# An antibody Fv against a bacterial YcfA-like protein

A tryptophan on a β-strand is the landmark of this site on a bacterial YcfA-like protein. Around it lie histidines, isoleucines and a couple of acidic side chains.

Target sequence: MGRLSNISGKQTVKIFEKFGYAVDHQTGSHIILWHESKPILSVPNHKELAPGLLRSLIRQAEITVDEFLGNK

Starting Fv: VH: EVQLQQSGAELVKPGASVKLSCKASGYTFTKYIFYWVKQRPGQGPEWIGEIYTGSGVTKFNEKFKSKATLTVDKSSSTAYIQLSSLTSEDSAVYYCSSRLLVSIGGGLQLYWGQGTTLTVSS VL: DVVMTQTPKFLLVSAGDRVTITCKASQSVSRFVAWYQQKPGQSPKLLIYYVDTRYTGVPDRFTGSGYGTDFTFTISAVQAEDLAVYFCQQYLGYPLTFGGGTKLEIK

Modelled complex:
């Protein structure tokens, strides 16, 4: 199994909150995250995120996959 | 209901500084992002910068970084912009705006002040 | 800085007409585009954000679409009260940047 499989949008938001992201608002299918020093993120509110998308979000958040997974 | 009330029109001479205010009402202990926009007649708005009330951290458009200083007085719920070394290029309407950070499920909440006209003339 | 090139700069139309305004971004802004209405003497009012989401209270005749660099704002049947200047804005990256505006007049 890939390291980033079986992770939901809501779980992803909770992990990013530990890195200082705050929920800005929700647009129905996407949760928009704001950070005081990092780029804005759009996290799909899906039961499972595609691993490629999640890897892209982690890169935009300027953290490593290991740091992300260490905060599950 | 959140309302943003901006300070009155200003007429100033070149070289001076001015401090404009934006008072928020209708909330008490909510975290906001205040930002400021400059708009000259017949032109699109220009984003100047923002300040986060939670930490006081600011972000600036590089064009305005040496022109503008952003502050917040939490006790009066008032955001400020100070503009220095004024020239006729600074004559514009200045708007404040605030955006609330909400929980999952909440829609966007964005509020605007009425604008303050700044005229820099000799 | 992301440049938002808005066209047209001016429209004169009749009530009931369909209006289309476009913005092109100098680099991709994904879906982080908003559209504002500014009536004479007033502050901007948010109409559309995240490309196609209507702000609270905005009538259905206002719609948005697009992705990446090409964005469209449409008024399906213009009403007299829609006389305003309209602006696009990207908010993916800092500094936040606006289009130059489209002045809409109704004959």
């Amino acid at each position: 199994m890939g390291r980033l499989s079986n992770i939901s949008g809501k779980q992803t938001v909770k992990i990013f909150e530990k890195f200082g992201y705050a929920v800005d608002h929700q647009t129905g299918s996407h949760i928009i995250l704001w950070h005081e020093s990092k780029p804005i993120l759009s996290v799909p509110n899906h039961k499972e995120l595609a691993p490629g998308l999640l890897r892209s979000l982690i890169r935009q958040a300027e953290i490593t996959v290991d740091e992300f997974l260490g905060n599950k | 209901e959140v309302q943003l009330q901006q300070s009155g029109a200003e007429l100033v001479k070149p070289g001076a500084s001015v401090k404009l205010s934006c008072k928020a009402s209708g909330y008490t202990f909510t975290k906001y992002i205040f930002y400021w926009v400059k708009q000259r007649p017949g032109q699109g708005p220009e984003w100047i910068g923002e300040i986060y009330t939670g930490s006081g951290v600011t972000k600036f458009n590089e064009k305005f970084k040496s022109k503008a200083t952003l502050t917040v007085d939490k006790s009066s719920s008032t955001a400020y912009i100070q503009l220095s070394s004024l020239t006729s290029e600074d004559s514009a309407v200045y708007y404040c705006s605030s955006r609330l950070l909400v929980s999952i499920g909440g829609g966007l909440q964005l509020y605007w002040g009425q604008g303050t006209t700044l005229t820099v003339s000799s | 800085d992301v440049v938002m090139t808005q066209t047209p700069k001016f429209l004169l139309v009749s009530a009931g007409d369909r209006v289309t305004i476009t913005c092109k971004a100098s680099q991709s802004v994904s879906r982080f585009v908003a559209w504002y209405q500014q009536k004479p003497g007033q502050s901007p009012k948010l109409l559309i954000y995240y490309v196609d989401t209507r702000y609270t209270g905005v009538p259905d005749r206002f719609t948005g679409s697009g992705y990446g660099t090409d964005f469209t704002f449409t008024i399906s049947a213009v009403q007299a009260e829609d006389l305003a200047v309209y602006f696009c804005q990207q908010y993916l990256g800092y500094p936040l940047t606006f289009g130059g505006g489209t002045k809409l007049e109704i004959k």

The structures and binding effects here are all computed rather than measured, and may be mistaken. Numbering is sequential along each chain, with no antibody scheme applied. Each variant is built on, and compared with, the best design so far, the incumbent.

At the start, heavy-chain I33, Y52 and L101 gather around that tryptophan, target W34. CDR-H3 follows target V23 to Q26, while light-chain aromatics cover target I32 and I40.

## CDR-H2 and the start of CDR-H3

The first variant carries heavy-chain V57A and V102P, and its predicted affinity rises. In CDR-H2, alanine still reaches target E36. In CDR-H3, proline, which has no amide hydrogen, trades valine's backbone hydrogen bonds with target V23 and D24 for packing against V23. Heavy-chain L101 gains target A22, but I104 and G105 lose contacts, so the improvement has no obvious explanation. Both mutations carry forward.

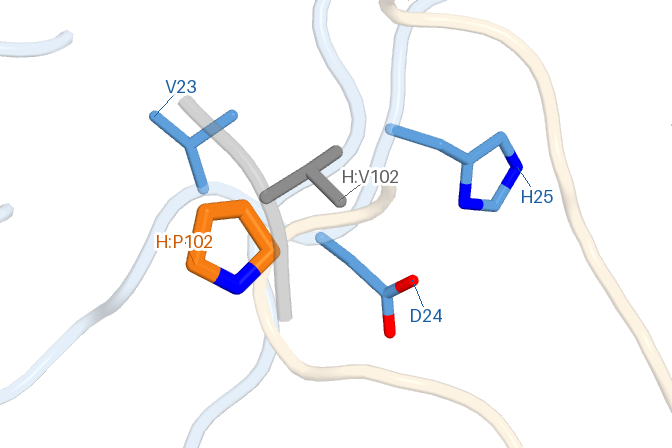
Heavy-chain V102P beside target V23, D24 and H25, with the old side chain gray, the new one orange and the target blue. Only one of the repeated predictions is pictured each time, with dashes for its possible hydrogen bonds; the text goes by what most predictions agree on, which may be fewer bonds.

As far as predicted binding goes, heavy-chain Y52V (CDR-H2) with L101V (CDR-H3) is detrimental. Both valines still touch target W34, but position 101 loses target A22. Smaller side chains probably cover this surface less completely. The incumbent stays.

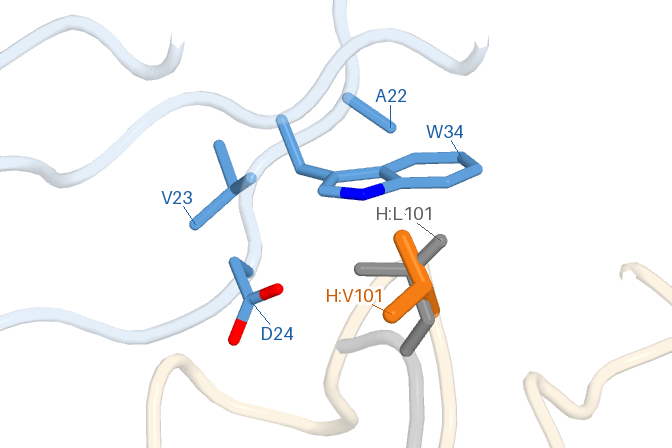
Heavy-chain L101V with target A22, V23, D24 and W34.

## The light-chain loops and the rim at target E36

The binder with light-chain Y50M and Y94S is predicted to underperform the incumbent badly, and cannot be placed reliably on the target. Y50 in CDR-L2 lies against target T27, H30 and I32 and hydrogen-bonds to S42, whereas Y94 in CDR-L3 only grazes target W34. Methionine has neither ring nor hydroxyl, making Y50M the likelier culprit.

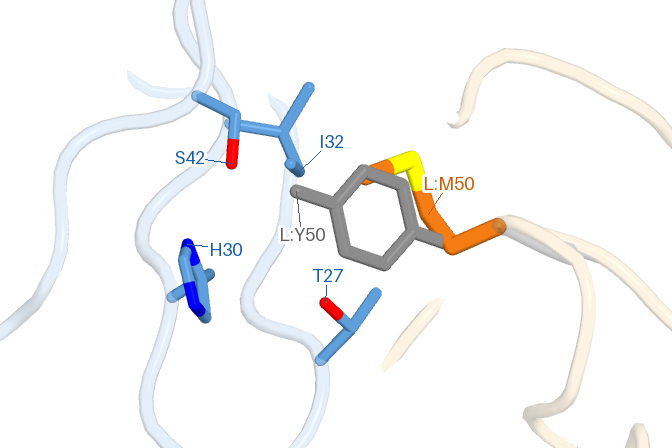
Light-chain Y50M overlaid on the incumbent's pose, with target T27, H30, I32 and S42.

With heavy-chain A57K and light-chain R31E, predicted affinity falls sharply and the docking becomes uncertain. Lysine beside target E36 might be expected to form a salt bridge, and light-chain R31 in CDR-L1 has no persistent contact to lose. The contacts do not explain this one.

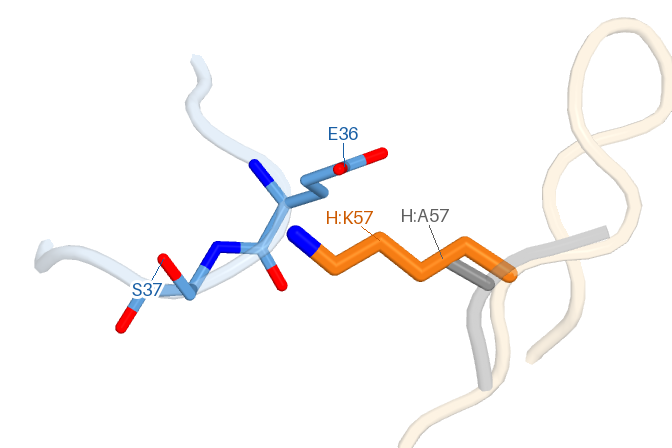
Heavy-chain A57K overlaid on the incumbent's pose, near target E36 and S37.

## CDR-H3 along the target strand

For predicted binding, the combination of heavy-chain P102V and G106E with light-chain Y94L is beneficial. The restored valine hydrogen-bonds to target V23 through its backbone, heavy-chain I104 settles against target V13 and I31, and heavy-chain G105 regains its bond to target Q26. E106 keeps glycine's backbone pairing with Q26, while light-chain L94 makes no lasting contact. Better strand pairing is a plausible cause, though no mutation is tested alone. This becomes the incumbent.

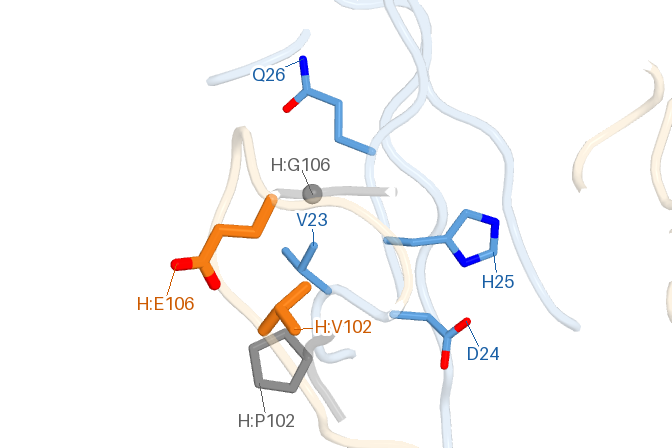
Heavy-chain P102V and G106E alongside target V23, D24, H25 and Q26.

The variant with heavy-chain G105I and L108M, both in CDR-H3, is predicted to bind far more weakly than the incumbent. In the incumbent, G105 bonds to target Q26 and L108 rests against target H25; the variant has no dependable binding mode. Branched isoleucine may restrict a loop that benefits from glycine's freedom, though methionine could contribute too.

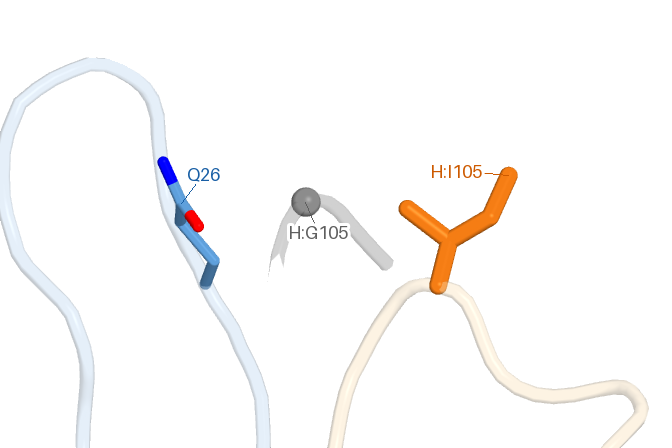
Heavy-chain G105I overlaid on the incumbent's pose, next to target Q26.

Heavy-chain I33L and G105D together send predicted affinity steeply down, leaving the complex ill-defined. I33 in CDR-H1 normally touches target W34, and leucine, although equally hydrophobic, branches differently. The glycine facing target Q26 is also gone, so either could be responsible.

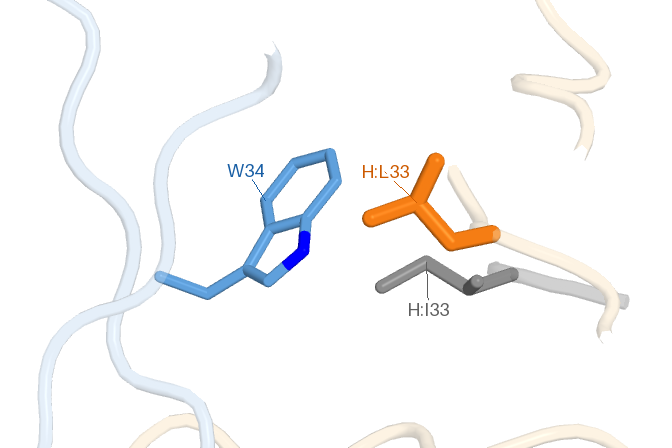
Heavy-chain I33L overlaid on the incumbent's pose, beside target W34.

Pairing heavy-chain T53A with G105D is detrimental to predicted binding. Position 53 in CDR-H2 stays off the target, and D105 keeps the backbone bond to target Q26, so the contacts leave the decline unexplained. Aspartate can evidently fit here, which suggests that I33L contributes to the previous, larger drop. The incumbent is unchanged.

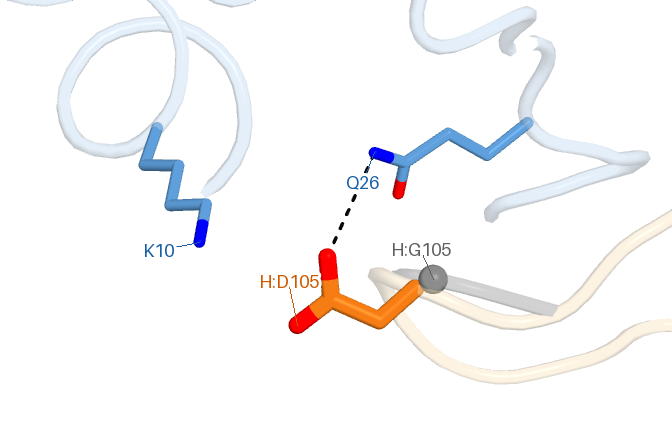
Heavy-chain G105D with target K10 and Q26.

## Around target D24, W34 and I40

The binder with heavy-chain R99H and light-chain F32L falls far behind the incumbent in predicted affinity, with no convincing fit. R99 in CDR-H3 forms a salt bridge with target D24, which shorter, mostly neutral histidine is unlikely to preserve. Leucine also removes the CDR-L1 ring that covers target I32 and I40.

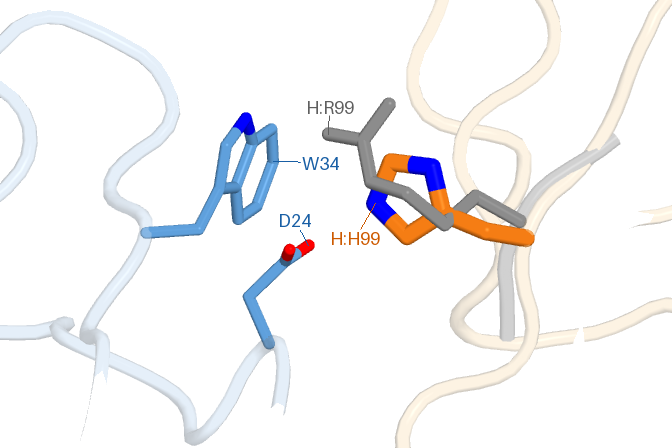
Heavy-chain R99H overlaid on the incumbent's pose, with target D24 and W34.

When heavy-chain I33G and E50D are introduced, predicted affinity plunges and no trustworthy complex emerges. Both positions engage target W34, I33 by packing and E50, from CDR-H2, by a hydrogen bond. Glycine removes the packing surface, and aspartate may be too short to reach the indole.

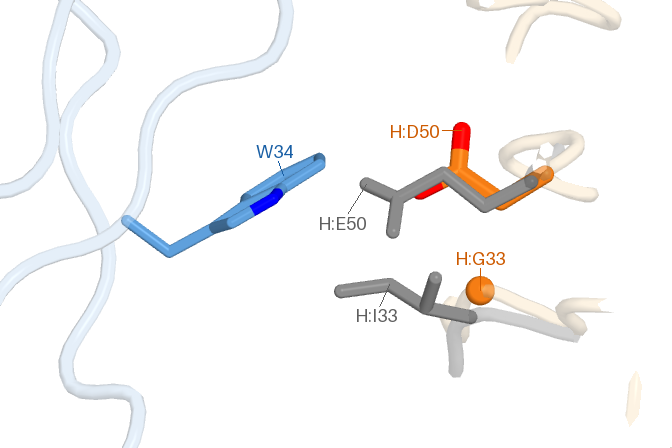
Heavy-chain E50D and I33G overlaid on the incumbent's pose, around target W34.

Heavy-chain G105D with light-chain F32D is strongly detrimental to predicted binding. The Fv docks differently: heavy-chain D105 leaves target Q26 for a salt bridge with K14, and light-chain D32 leaves target I32 and I40 for S29 and H46. Since G105D keeps its Q26 bond alongside T53A, the likelier trigger is a carboxylate facing the isoleucines.

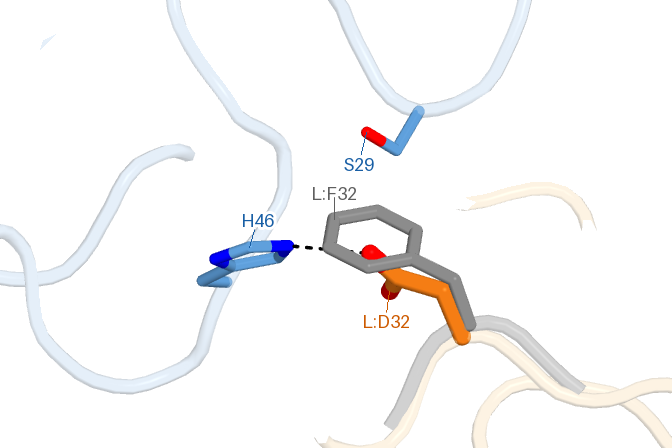
Light-chain F32D with target S29 and H46, the incumbent overlaid on the variant's pose.

## The light-chain aromatics and the CDR-H3 tip

The binder with light-chain Y49S and Y91W is predicted to outbind the incumbent. At framework position 49, serine gives up tyrosine's contacts with target H25 and T27. In CDR-L3, tryptophan loses the hydrogen bond to target H25 but spans both I32 and I40, and its broad ring plausibly suits that hydrophobic pair. Heavy-chain V102 also shifts its backbone pairing from target V23 to D24. Credit cannot be divided, and both mutations are kept.

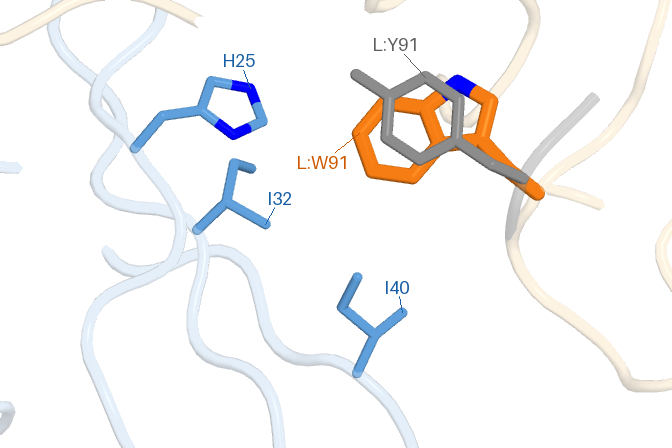
Light-chain Y91W with target H25, I32 and I40.

With heavy-chain S103G and light-chain Y50P, predicted affinity drops heavily and the Fv's position is unresolved. S103 in CDR-H3 merely brushes target V23, but proline removes Y50's broad packing and its bond to target S42, and may distort CDR-L2. As with Y50M, losing the tyrosine is the main suspect.

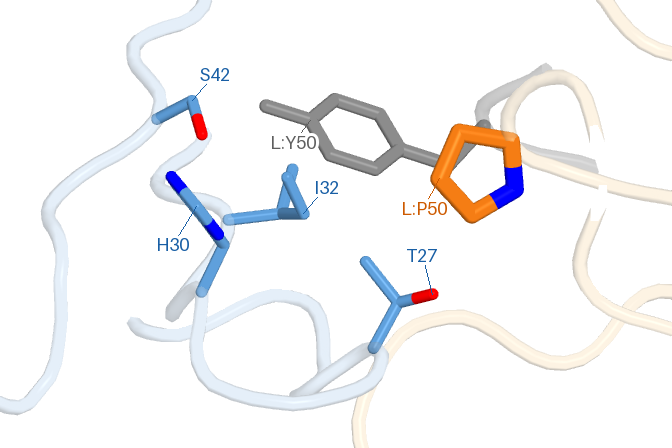
Light-chain Y50P overlaid on the incumbent's pose, with target T27, H30, I32 and S42.

As for heavy-chain Y52H and I104F with light-chain T53I, the predicted effect on binding is severely detrimental. Heavy-chain H52 still meets target W34, and F104 at the CDR-H3 tip keeps target K10 and I31 while exchanging V23 for V13 and N45. However, light-chain I53 in CDR-L2 cannot make threonine's hydrogen bond to target T27, though light-chain S49 picks one up. Heavy-chain S55 also loses its bond to target E36. The larger ring may be nudging the interface out of register.

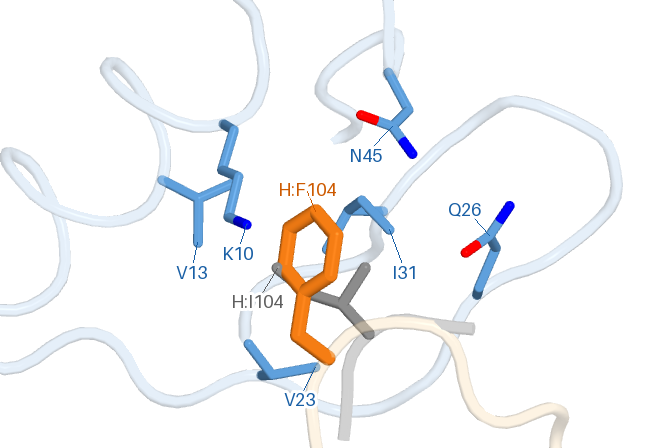
Heavy-chain I104F among target K10, V13, V23, Q26, I31 and N45.

The variant with heavy-chain G105Y and E106Y plus light-chain W91D trails the incumbent by a wide predicted margin and lacks a credible docking. The tyrosines put bulk where the backbone bonds to target Q26, and aspartate replaces the ring over target I32 and I40 with a charge. Either change could be enough.

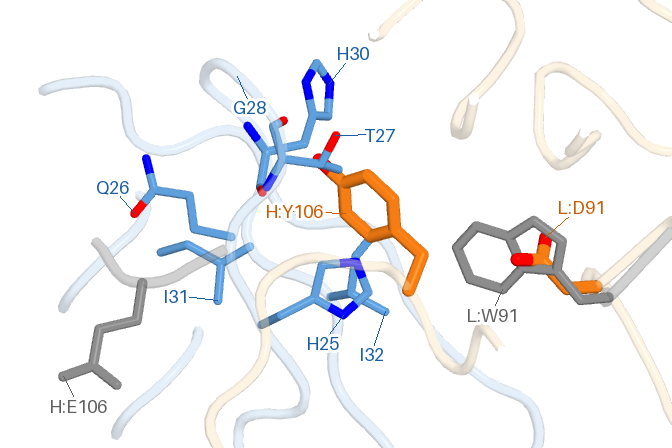
Light-chain W91D and heavy-chain E106Y overlaid on the incumbent's pose, with target H25, Q26, T27, G28, H30, I31 and I32.

Heavy-chain A57Y and L108N lower predicted affinity drastically, and the binding mode is uncertain. Tyrosine may crowd target E36, where alanine and valine both fit, while polar asparagine probably covers target H25 less well than leucine.

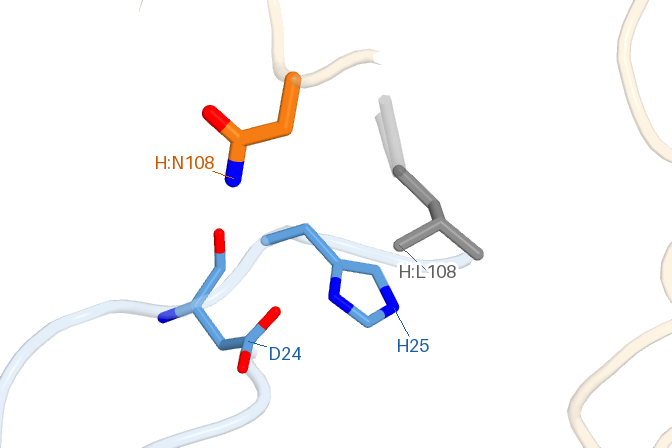
Heavy-chain L108N overlaid on the incumbent's pose, near target D24 and H25.

## The whole interface

The best design overall is the incumbent that acquires light-chain Y49S and Y91W. It also carries heavy-chain V57A and G106E and light-chain Y94L. It is predicted to bind far better than the start, with a confidently modelled interface.

Final Fv: VH: EVQLQQSGAELVKPGASVKLSCKASGYTFTKYIFYWVKQRPGQGPEWIGEIYTGSGATKFNEKFKSKATLTVDKSSSTAYIQLSSLTSEDSAVYYCSSRLLVSIGEGLQLYWGQGTTLTVSS VL: DVVMTQTPKFLLVSAGDRVTITCKASQSVSRFVAWYQQKPGQSPKLLISYVDTRYTGVPDRFTGSGYGTDFTFTISAVQAEDLAVYFCQQWLGLPLTFGGGTKLEIK

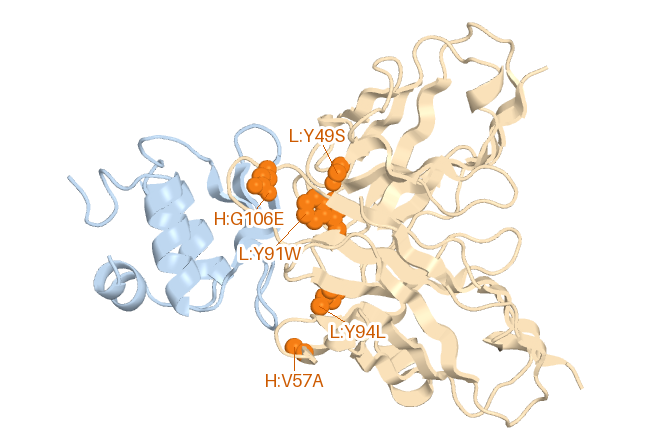
The final complex, with the target pale blue, the binder pale orange and side chains that differ from the start as orange spheres.

Because mutations always come in groups, preferences at single positions are inferences. Around target W34, the predictions favor hydrophobic cover from heavy-chain I33, Y52 and L101, plus a hydrogen bond from E50. Along target D24 to Q26, they favor heavy-chain R99 for the salt bridge, L108 against target H25, and a CDR-H3 that pairs through its backbone, with glycine at 105 and isoleucine at 104. Beside target E36, they favor a small residue at heavy-chain 57.

On the light-chain side, they favor aromatic F32 and W91 over the target's I32 and I40 patch, Y50 for packing and its bond to target S42, and T53 for its bond to target T27. They argue against putting carboxylates on that isoleucine patch, trimming the side chains around target W34, or adding bulk at the CDR-H3 tip.